Editing a nanobody against an actinomycete ATPase

The target is an ATPase from Actinomycetes, possibly a single domain of it: MSTTKRYVVTRRIHAAPQDVFRVLADPARHKDTEPGDWVRDAIDPQPITDTGQIFAINMFLEQAGGHYVMHNRVTEYDEDRTIAWEPGLLDDAGNHSPGGWFWRYDLQPDGDATAVTLTYDWTDTPQSFADQIGGMPPFPEQFIAESLATLDRAVR

The starting nanobody, numbered sequentially like the target rather than by an antibody scheme: EVQLVESGGGLVQPGGSLRLSCAASGYTSSIDVMGWYRQAPGKGREFVAAINRSRDTYYADSVKGRFTISRDNSKNTVYLQMNSLRAEDTAVYYCAAKKGGEFFFEYWGQGTQVTVSS

The predicted pose of the binder on its target:
């Protein structure tokens, strides 16, 4: 099976690309862009302005034993067009080791709105890690669509 | 540097009960979360339950109301009381442990077999 391991969902959001991008580039706003209680407050949030930045988010997931901190390394940053990050482990020496999955948002102007495509890709997640959390991703594709709907509400 | 040893598995009839134990040894002072995962033949490893040092507990939906996780911090031991067992609970049960705030479970036991069969 030559199977891509990803969900790709597009939503037309009634906001300009720069308004959508501003929310995505602000870790302090990320708790308001996801459904449920999974993504919580950012830790010492700073605006995302370039690749290589690491931002930390308080998270909640039962498979992780409740609360944990996820460290996200920005991998794509094209202002008002593309932003992506890879969640991972940050060790005591400051080294970031990605888990093999990423979030990617692509913004395409569409009149007075924006076509926002969210890609959640776990192709490079090791099977041993996927087993530890009961499979990847820990949610159905509908969650990605709900994520975009939540972003839509957060930017309005 | 942390070793986890499970015990208490076995063969039980549907509707029966088993109690699993997992003792942690070695450098256990950094361990906050301990939990149980299970893997049935031909399936992926599945979260069952977890407990932290403050005794907050979390359960997979498939086991809520039937399984109870608990811990004895003085013995660095976690327990899983499994009641009302069903055939679908048949699996190897693995103990897991991690530091607080971490996403990944760093330490795993060798597993103990639970078989629910008439």
């Amino acid at each position: 099976m030559s199977t891509t391991k990803r969900y790709v969902v597009t939503r037309r959001i009634h906001a300009a690309p720069q308004d959508v991008f501003r929310v995505l580039a602000d870790p302090a706003r990320h708790k308001d862009t996801e459904p449920g209680d999974w993504v919580r407050d950012a830790i010492d949030p700073q605006p995302i302005t370039d690749t290589g930045q690491i931002f930390a988010i308080n998270m909640f997931l039962e498979q992780a034993g409740g609360h944990y901190v996820m460290h996200n390394r920005v991998t794509e940053y094209d202002e008002d067009r593309t932003i992506a990050w890879e969640p991972g482990l940050l060790d005591d020496a400051g080294n970031h080791s990605p888990g093999g999955w990423f979030w990617r948002y692509d913004l395409q102007p569409d009149g007075d709105a924006t076509a926002v495509t969210l890609t959640y890709d776990w192709t490079d997640t090791p099977q041993s890690f996927a087993d530890q959390i009961g499979g990847m991703p820990p949610f159905p594709e509908q969650f990605i669509a709900e994520s975009l709907a939540t972003l839509d509400r957060a930017v309005r | 540097e942390v070793q986890l040893v499970e015990s208490g598995g076995g063969l039980v009839q549907p509707g029966g009960s088993l109690r699993l134990s997992c003792a942690a040894s070695g450098y256990t002072s950094s361990i906050d979360v301990m939990g149980w995962y299970r893997q049935a033949p031909g399936k992926g490893r599945e979260f069952v339950a977890a407990i932290n040092r403050s005794r907050d507990t979390y359960y997979a939906d498939s086991v809520k109301g039937r399984f109870t996780i608990s811990r004895d911090n003085s013995k660095n031991t976690v327990y899983l009381q499994m009641n009302s067992l069903r055939a679908e609970d048949t699996a190897v049960y693995y103990c897991a442990a991690k530091k607080g705030g971490e996403f990944f479970f760093e330490y795993w036991g060798q597993g103990t077999q639970v078989t629910v069969s008439s």

All structures and outcomes here are model predictions, untested by experiment.

1. The first candidate combines Tyr58Arg in CDR2 with Phe103Asp in CDR3. Tyr58 lies against target Phe60, Glu62, Gly65 and Gly66, and Phe103 against target Ala64, Tyr68, Met70, Trp101 and Phe129. The change is predicted to hurt binding severely, so the starting design remains the incumbent. No reliable complex emerges. Burying a carboxylate among largely nonpolar side chains is probably costly, although Arg58 may share the blame.

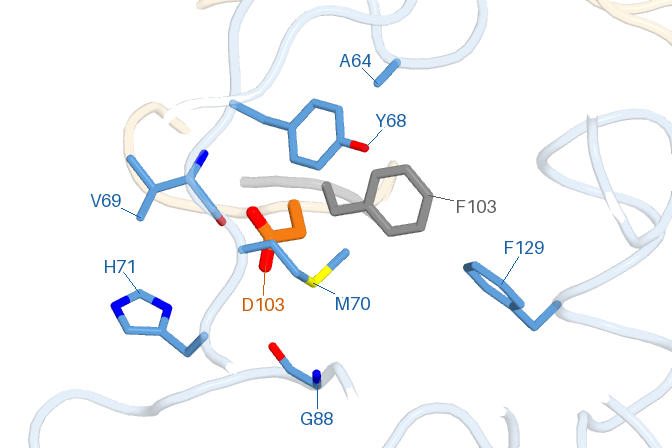
Phe103Asp laid onto the earlier design's pose near target Tyr68, Met70 and Phe129, with the old side chain gray, the new one orange and target residues blue. Throughout, dashed lines are the polar contacts of just the one model drawn; a bond that most other predictions lack is treated as absent in the text.

2. Gly101Lys and Phe104Tyr both alter CDR3. Gly101 makes a backbone-to-backbone hydrogen bond with target Val69, while Phe104 rests on target Trp101 and Phe129. This variant brings no predicted gain or loss, and the incumbent stays. Lys101 keeps the bond and adds contact with target His67, Tyr68 and Val69; Tyr104 shifts to target Leu89. A main-chain bond needs no particular side chain, which may explain the tolerance at 101.

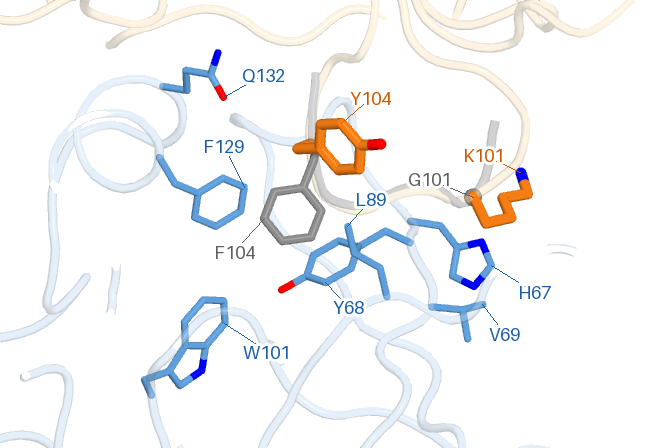
Gly101Lys and Phe104Tyr with target His67, Tyr68, Val69, Leu89, Trp101 and Phe129.

3. Val33Ser changes a CDR1 residue that grazes target Gly65, and Tyr58Asn replaces the ring covering target Phe60, Glu62, Gly65 and Gly66. The candidate is probably looser than the incumbent and is set aside. Ser33 has no lasting contact. Asn58 keeps target Phe60 and hydrogen-bonds to the Gly65 backbone, but a small amide may be a poor substitute for a broad ring over exposed glycines.

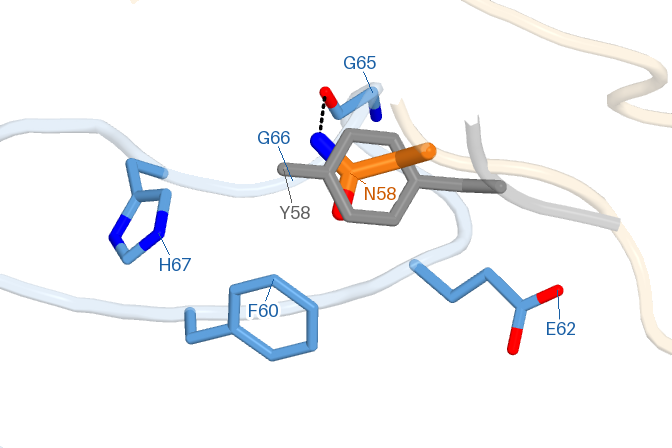
Tyr58Asn with target Phe60, Glu62, Gly65 and Gly66.

4. Tyr58Arg returns, now with Phe103Gly, replacing the rings on the target's Phe60 loop region and its Tyr68, Met70 and Trp101 cluster. In this binder, the pair sharply reduces predicted binding and is discarded. The complex cannot be modelled with confidence. Glycine presumably leaves the hydrophobic cluster unfilled, but the effect of Arg58 again cannot be separated.

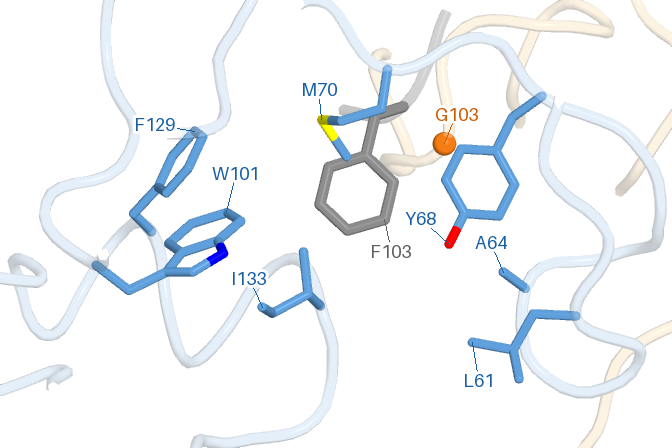
Phe103Gly with target Leu61, Tyr68, Met70, Trp101 and Phe129.

5. Tyr59Thr edits a CDR2 residue that only brushes target Glu62, and Gly101Arg edits the backbone partner of target Val69. The change is neutral for predicted binding, leaving the incumbent in place. Thr59 makes no persistent contact, while Arg101 retains the bond and leans on target His67. Neither side chain appears to matter much.

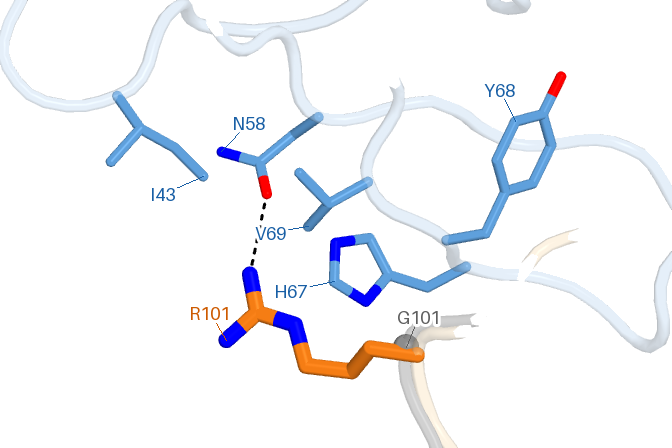
Gly101Arg with target His67, Tyr68 and Val69.

6. Ser54Gly changes a CDR2 residue with no regular target contact, and Phe104Tyr adds a hydroxyl to the ring on target Trp101 and Phe129. The variant is computed to bind no better and no worse, and is not adopted. Gly54 stays clear of the target. Tyr104 keeps target Phe129 and exchanges Trp101 for Leu89, apparently an even trade.

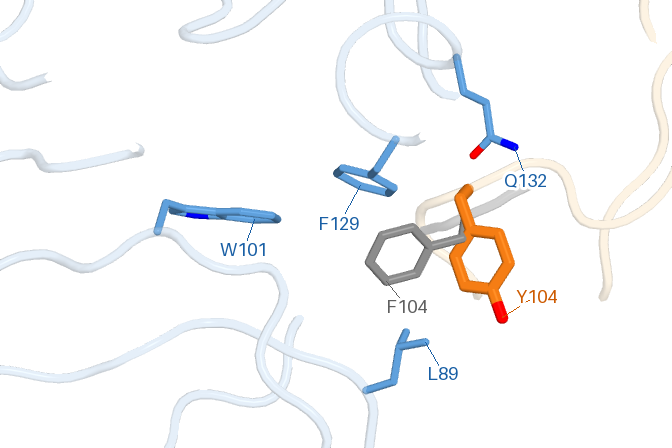
Phe104Tyr with target Leu89, Trp101, Phe129 and Gln132.

7. Glu102Arg reverses a CDR3 charge at the fringe of target Tyr68 and Leu89. Phe103Leu shrinks the side chain that spans target Ala64, Tyr68, Met70, Trp101 and Phe129. The candidate is probably tighter and becomes the incumbent. Arg102 settles on target Leu89, and Leu103 holds target Tyr68, Met70 and Trp101. The binder's Phe104 now reaches target Gln132, and its Phe105 gains a backbone hydrogen bond there. Leucine may fill the cluster while letting the loop sit more snugly, though the two edits arrive together.

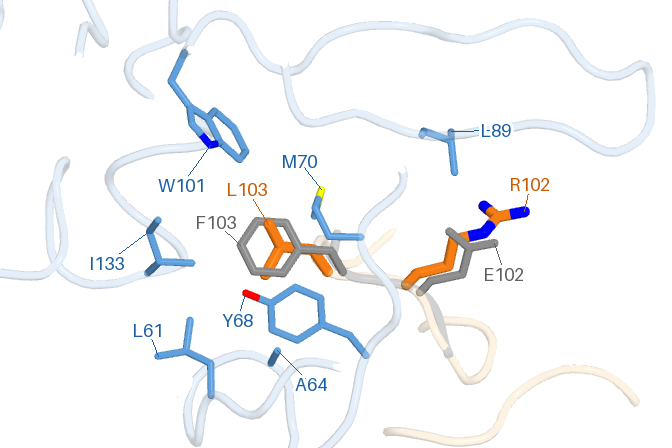
Phe103Leu and Glu102Arg with target Tyr68, Met70, Leu89 and Trp101.

8. Val33Met lengthens a side chain that skims target Ala64 and Gly65, and Leu103Thr alters the contact with target Tyr68, Met70 and Trp101. These edits greatly reduce modelled binding and are not kept. No dependable pose is found. Threonine is probably too short and polar for the cluster, and methionine may crowd the target's loop.

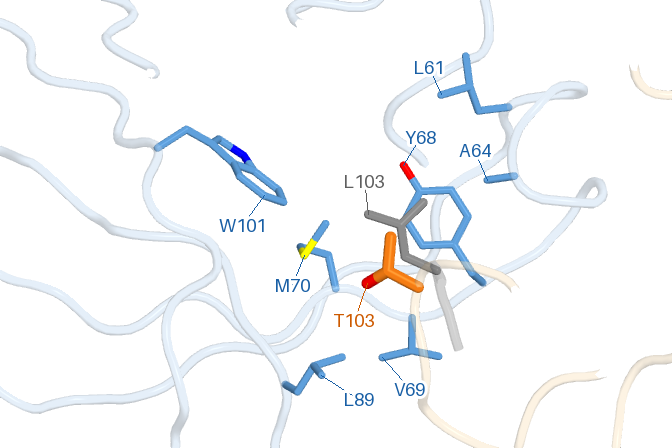
Leu103Thr with target Leu61, Tyr68, Met70 and Trp101.

9. Gly101Val adds a branched side chain at the bond to target Val69, while Arg102Glu restores the original residue in place of the arginine on target Leu89. The change is predicted to be neutral, and the incumbent stands. Val101 preserves the bond and touches target His67, Tyr68 and Val69; Glu102 only grazes Tyr68. Charge at 102 seems unimportant, which points to Leu103 as the source of the earlier gain, unless Val101 is masking a loss.

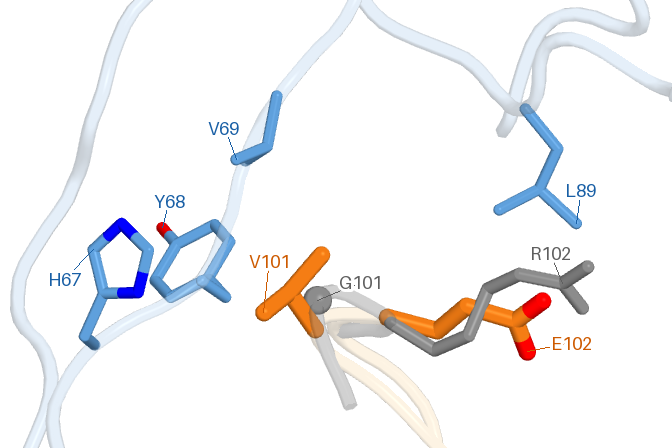
Gly101Val and Arg102Glu with target His67, Tyr68, Val69 and Leu89.

10. Arg102Val replaces the residue on target Leu89, and Leu103Ile rearranges the one on target Tyr68, Met70 and Trp101. The variant is expected to bind worse and is dropped. Val102 makes little contact, and Ile103 trades target Trp101 for Phe129. The binder's Phe104 leaves target Trp101 and Gln132, and its framework Tyr37 loses a hydrogen bond to the Gln132 backbone. Branching close to the main chain, at either position, may shift the loop.

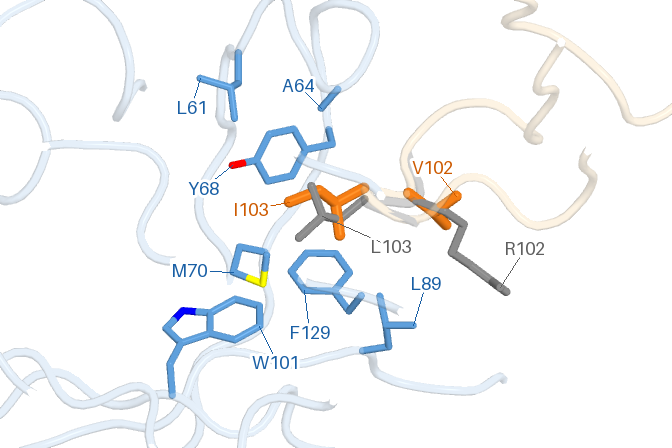
Leu103Ile and Arg102Val with target Tyr68, Met70, Leu89, Trp101 and Phe129.

11. Val33Ala trims the residue beside target Ala64 and Gly65, and Phe104Tyr modifies the ring now on target Trp101, Phe129 and Gln132. This candidate is probably far looser than the incumbent and goes no further. Ala33 still brushes target Gly65, but Tyr104 keeps only Phe129, and the binder's Tyr37 and Trp108 lose their packing against target Gln132. Since Tyr104 was tolerated twice before, suspicion falls on Ala33 or on a poorer fit of tyrosine beside Leu103.

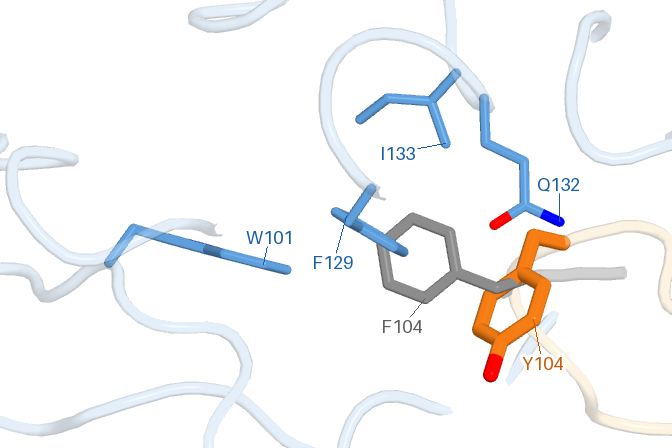
Phe104Tyr with target Trp101, Phe129, Gln132 and Ile133.

12. Gly101Leu and Arg102Gln edit the residues that meet target Val69 and Leu89, respectively. In this binder, they do not alter predicted binding, and the incumbent is retained. Leu101 keeps the backbone bond and touches target His67 and Val69, while Gln102 takes over the Leu89 contact. Extra bulk at 101 again seems to earn nothing.

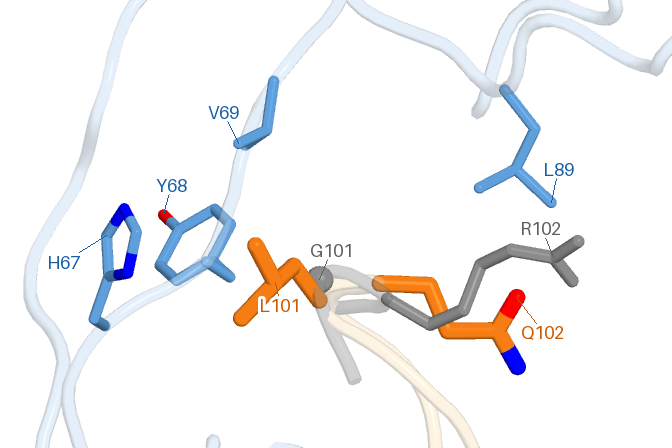
Gly101Leu and Arg102Gln with target His67, Tyr68, Val69 and Leu89.

13. Gly101Ser adds a small polar side chain opposite target Val69, and Phe104Asn replaces the ring on target Trp101, Phe129 and Gln132. The change is predicted to help binding, making this the new incumbent. Ser101 keeps the backbone bond and touches target Val69. Asn104 stays on target Phe129 and hydrogen-bonds to Gln132. The binder's Leu103 gains target Ile133, and its Tyr37 moves from target Gln132 to Gly134. Given the tolerance at 101, the likelier cause is a compact amide pairing with the target's glutamine, but neither edit is tested alone.

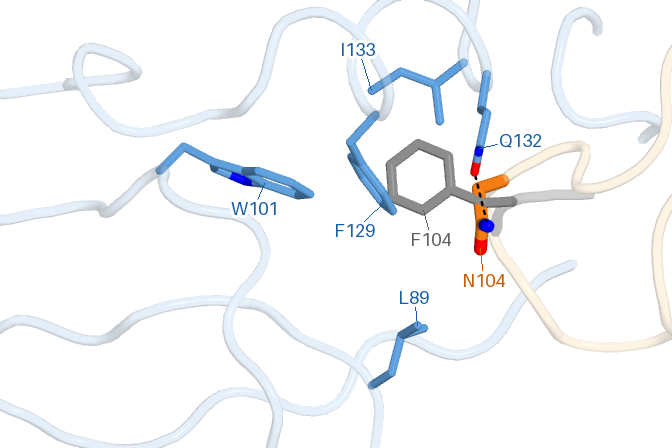
Phe104Asn with target Trp101, Phe129, Gln132 and Ile133.

14. Val33Asp puts a charge where valine now rests on target Gly65, and Asn104Ala removes the amide that meets target Phe129 and Gln132. The variant is predicted to bind much worse and is dropped. No credible complex is obtained. Alanine cannot make the side-chain hydrogen bond, and aspartate may be hard to shield from water against the target's loop; either could be responsible.

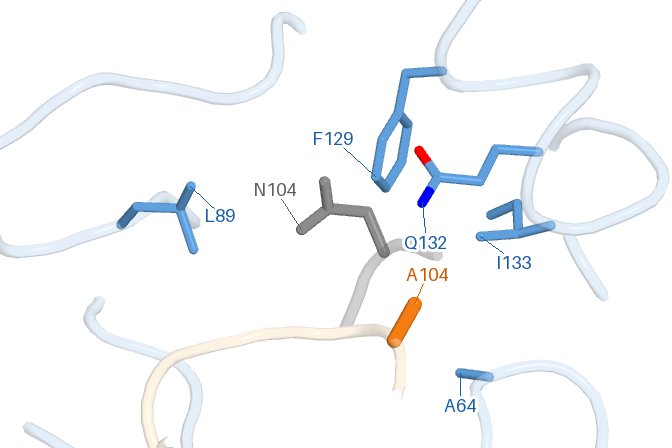
Asn104Ala with target Phe129, Gln132 and Ile133.

15. Arg102Lys changes a residue now only marginally touching target Tyr68 and Leu89. Leu103Pro replaces the side chain nested among target Tyr68, Met70, Trp101 and Ile133. The candidate is probably much looser, so the incumbent holds. Its placement on the target is uncertain. Lysine is a conservative substitution, so proline is the likelier cause: it lacks leucine's reach and constrains the backbone.

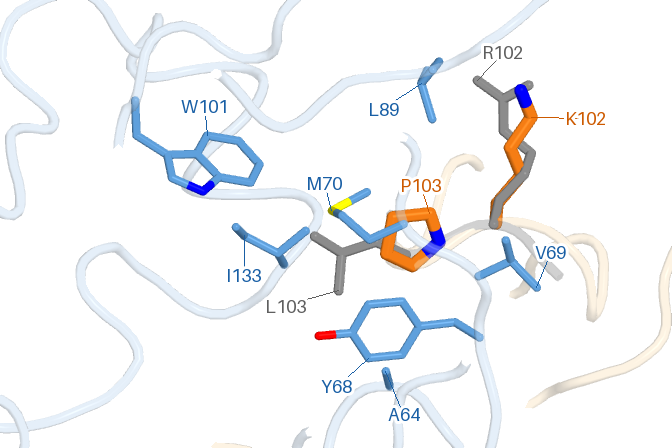
Leu103Pro and Arg102Lys laid onto the earlier design's pose near target Tyr68, Met70, Leu89 and Trp101.

16. Asn104Ile replaces the amide on target Phe129 and Gln132. Phe105Asn replaces a CDR3 residue that covers target Ala64 and shares a backbone hydrogen bond with Gln132. Together they reduce computed binding heavily and are not carried forward. Ile104 touches target Leu89, Phe129 and Gln132 without a hydrogen bond. Asn105 keeps its main-chain bond and adds another to the Gln132 backbone, but leaves Ala64. The new contacts apparently cannot repay the loss of the amide at 104, the ring at 105, or both.

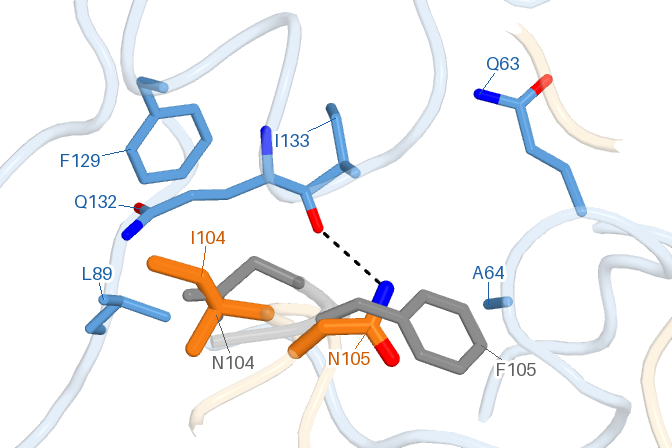
Asn104Ile and Phe105Asn with target Ala64, Leu89, Phe129 and Gln132.

17. Ala50Val and Arg55Gly both lie in CDR2. Ala50 lightly touches target Glu62 and Gly65, while Arg55 has no sustained target contact. The change is expected to help binding, and the candidate becomes the incumbent. Val50 also grazes target Gln63, and Gly55 remains out of contact. The binder's Asn52 gains a hydrogen bond to the target's Gly65 backbone, while its Phe47 and Phe105 lose target Glu62 and Ala64, respectively. CDR2 may settle differently, but the contacts do not clearly explain the gain.

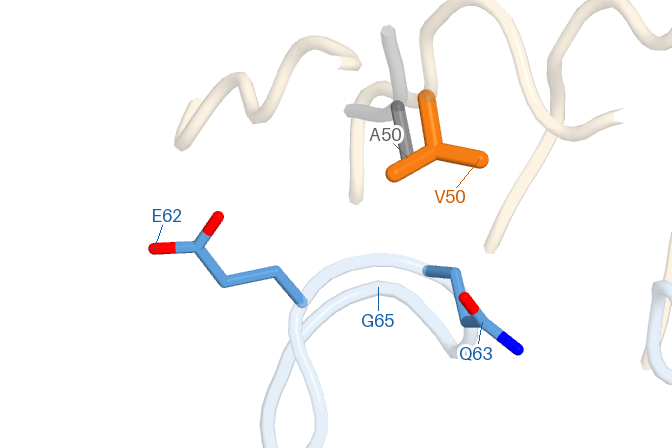
Ala50Val with target Glu62, Gln63 and Gly65.

Candidate 17 is the best design overall, with a confidently modelled interface and far better predicted binding than the start. It carries Ala50Val, Arg55Gly, Gly101Ser, Glu102Arg, Phe103Leu and Phe104Asn.

Its sequence is: EVQLVESGGGLVQPGGSLRLSCAASGYTSSIDVMGWYRQAPGKGREFVAVINRSGDTYYADSVKGRFTISRDNSKNTVYLQMNSLRAEDTAVYYCAAKKGSRLNFEYWGQGTQVTVSS

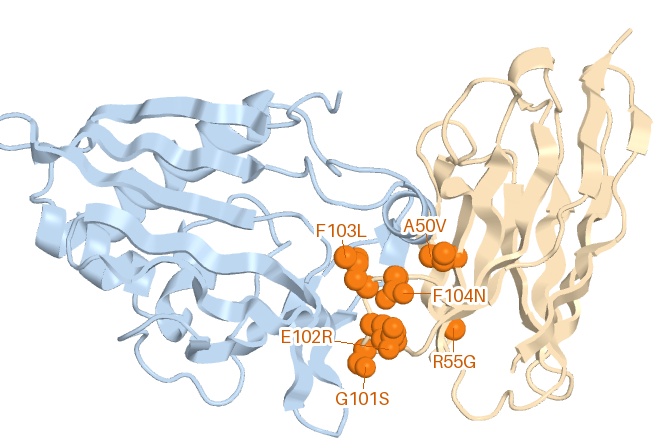
The final complex, with the target pale blue, the binder pale orange and side chains that differ from the start as orange spheres.

The predictions favor a sizeable hydrophobic side chain at binder position 103, preferably leucine, to meet target Tyr68, Met70, Trp101 and Ile133. At 104 they favor asparagine, paired with target Gln132, beside a retained Phe105. Binder position 101 supplies a backbone bond to target Val69 and accepts varied side chains, while 102 tolerates either charge.

Along the target's Phe60 to Gly66 stretch, the predictions favor keeping the binder's Tyr58 and Val33, with Tyr37, Asn52 and Lys98 hydrogen-bonding to the target backbone, and Val50 and Gly55 taken as a pair. They disfavor charged, small or polar residues and proline at 103, and every candidate that replaces Val33 or Tyr58 fares worse. Because all edits come in pairs, these preferences for individual positions remain inferences.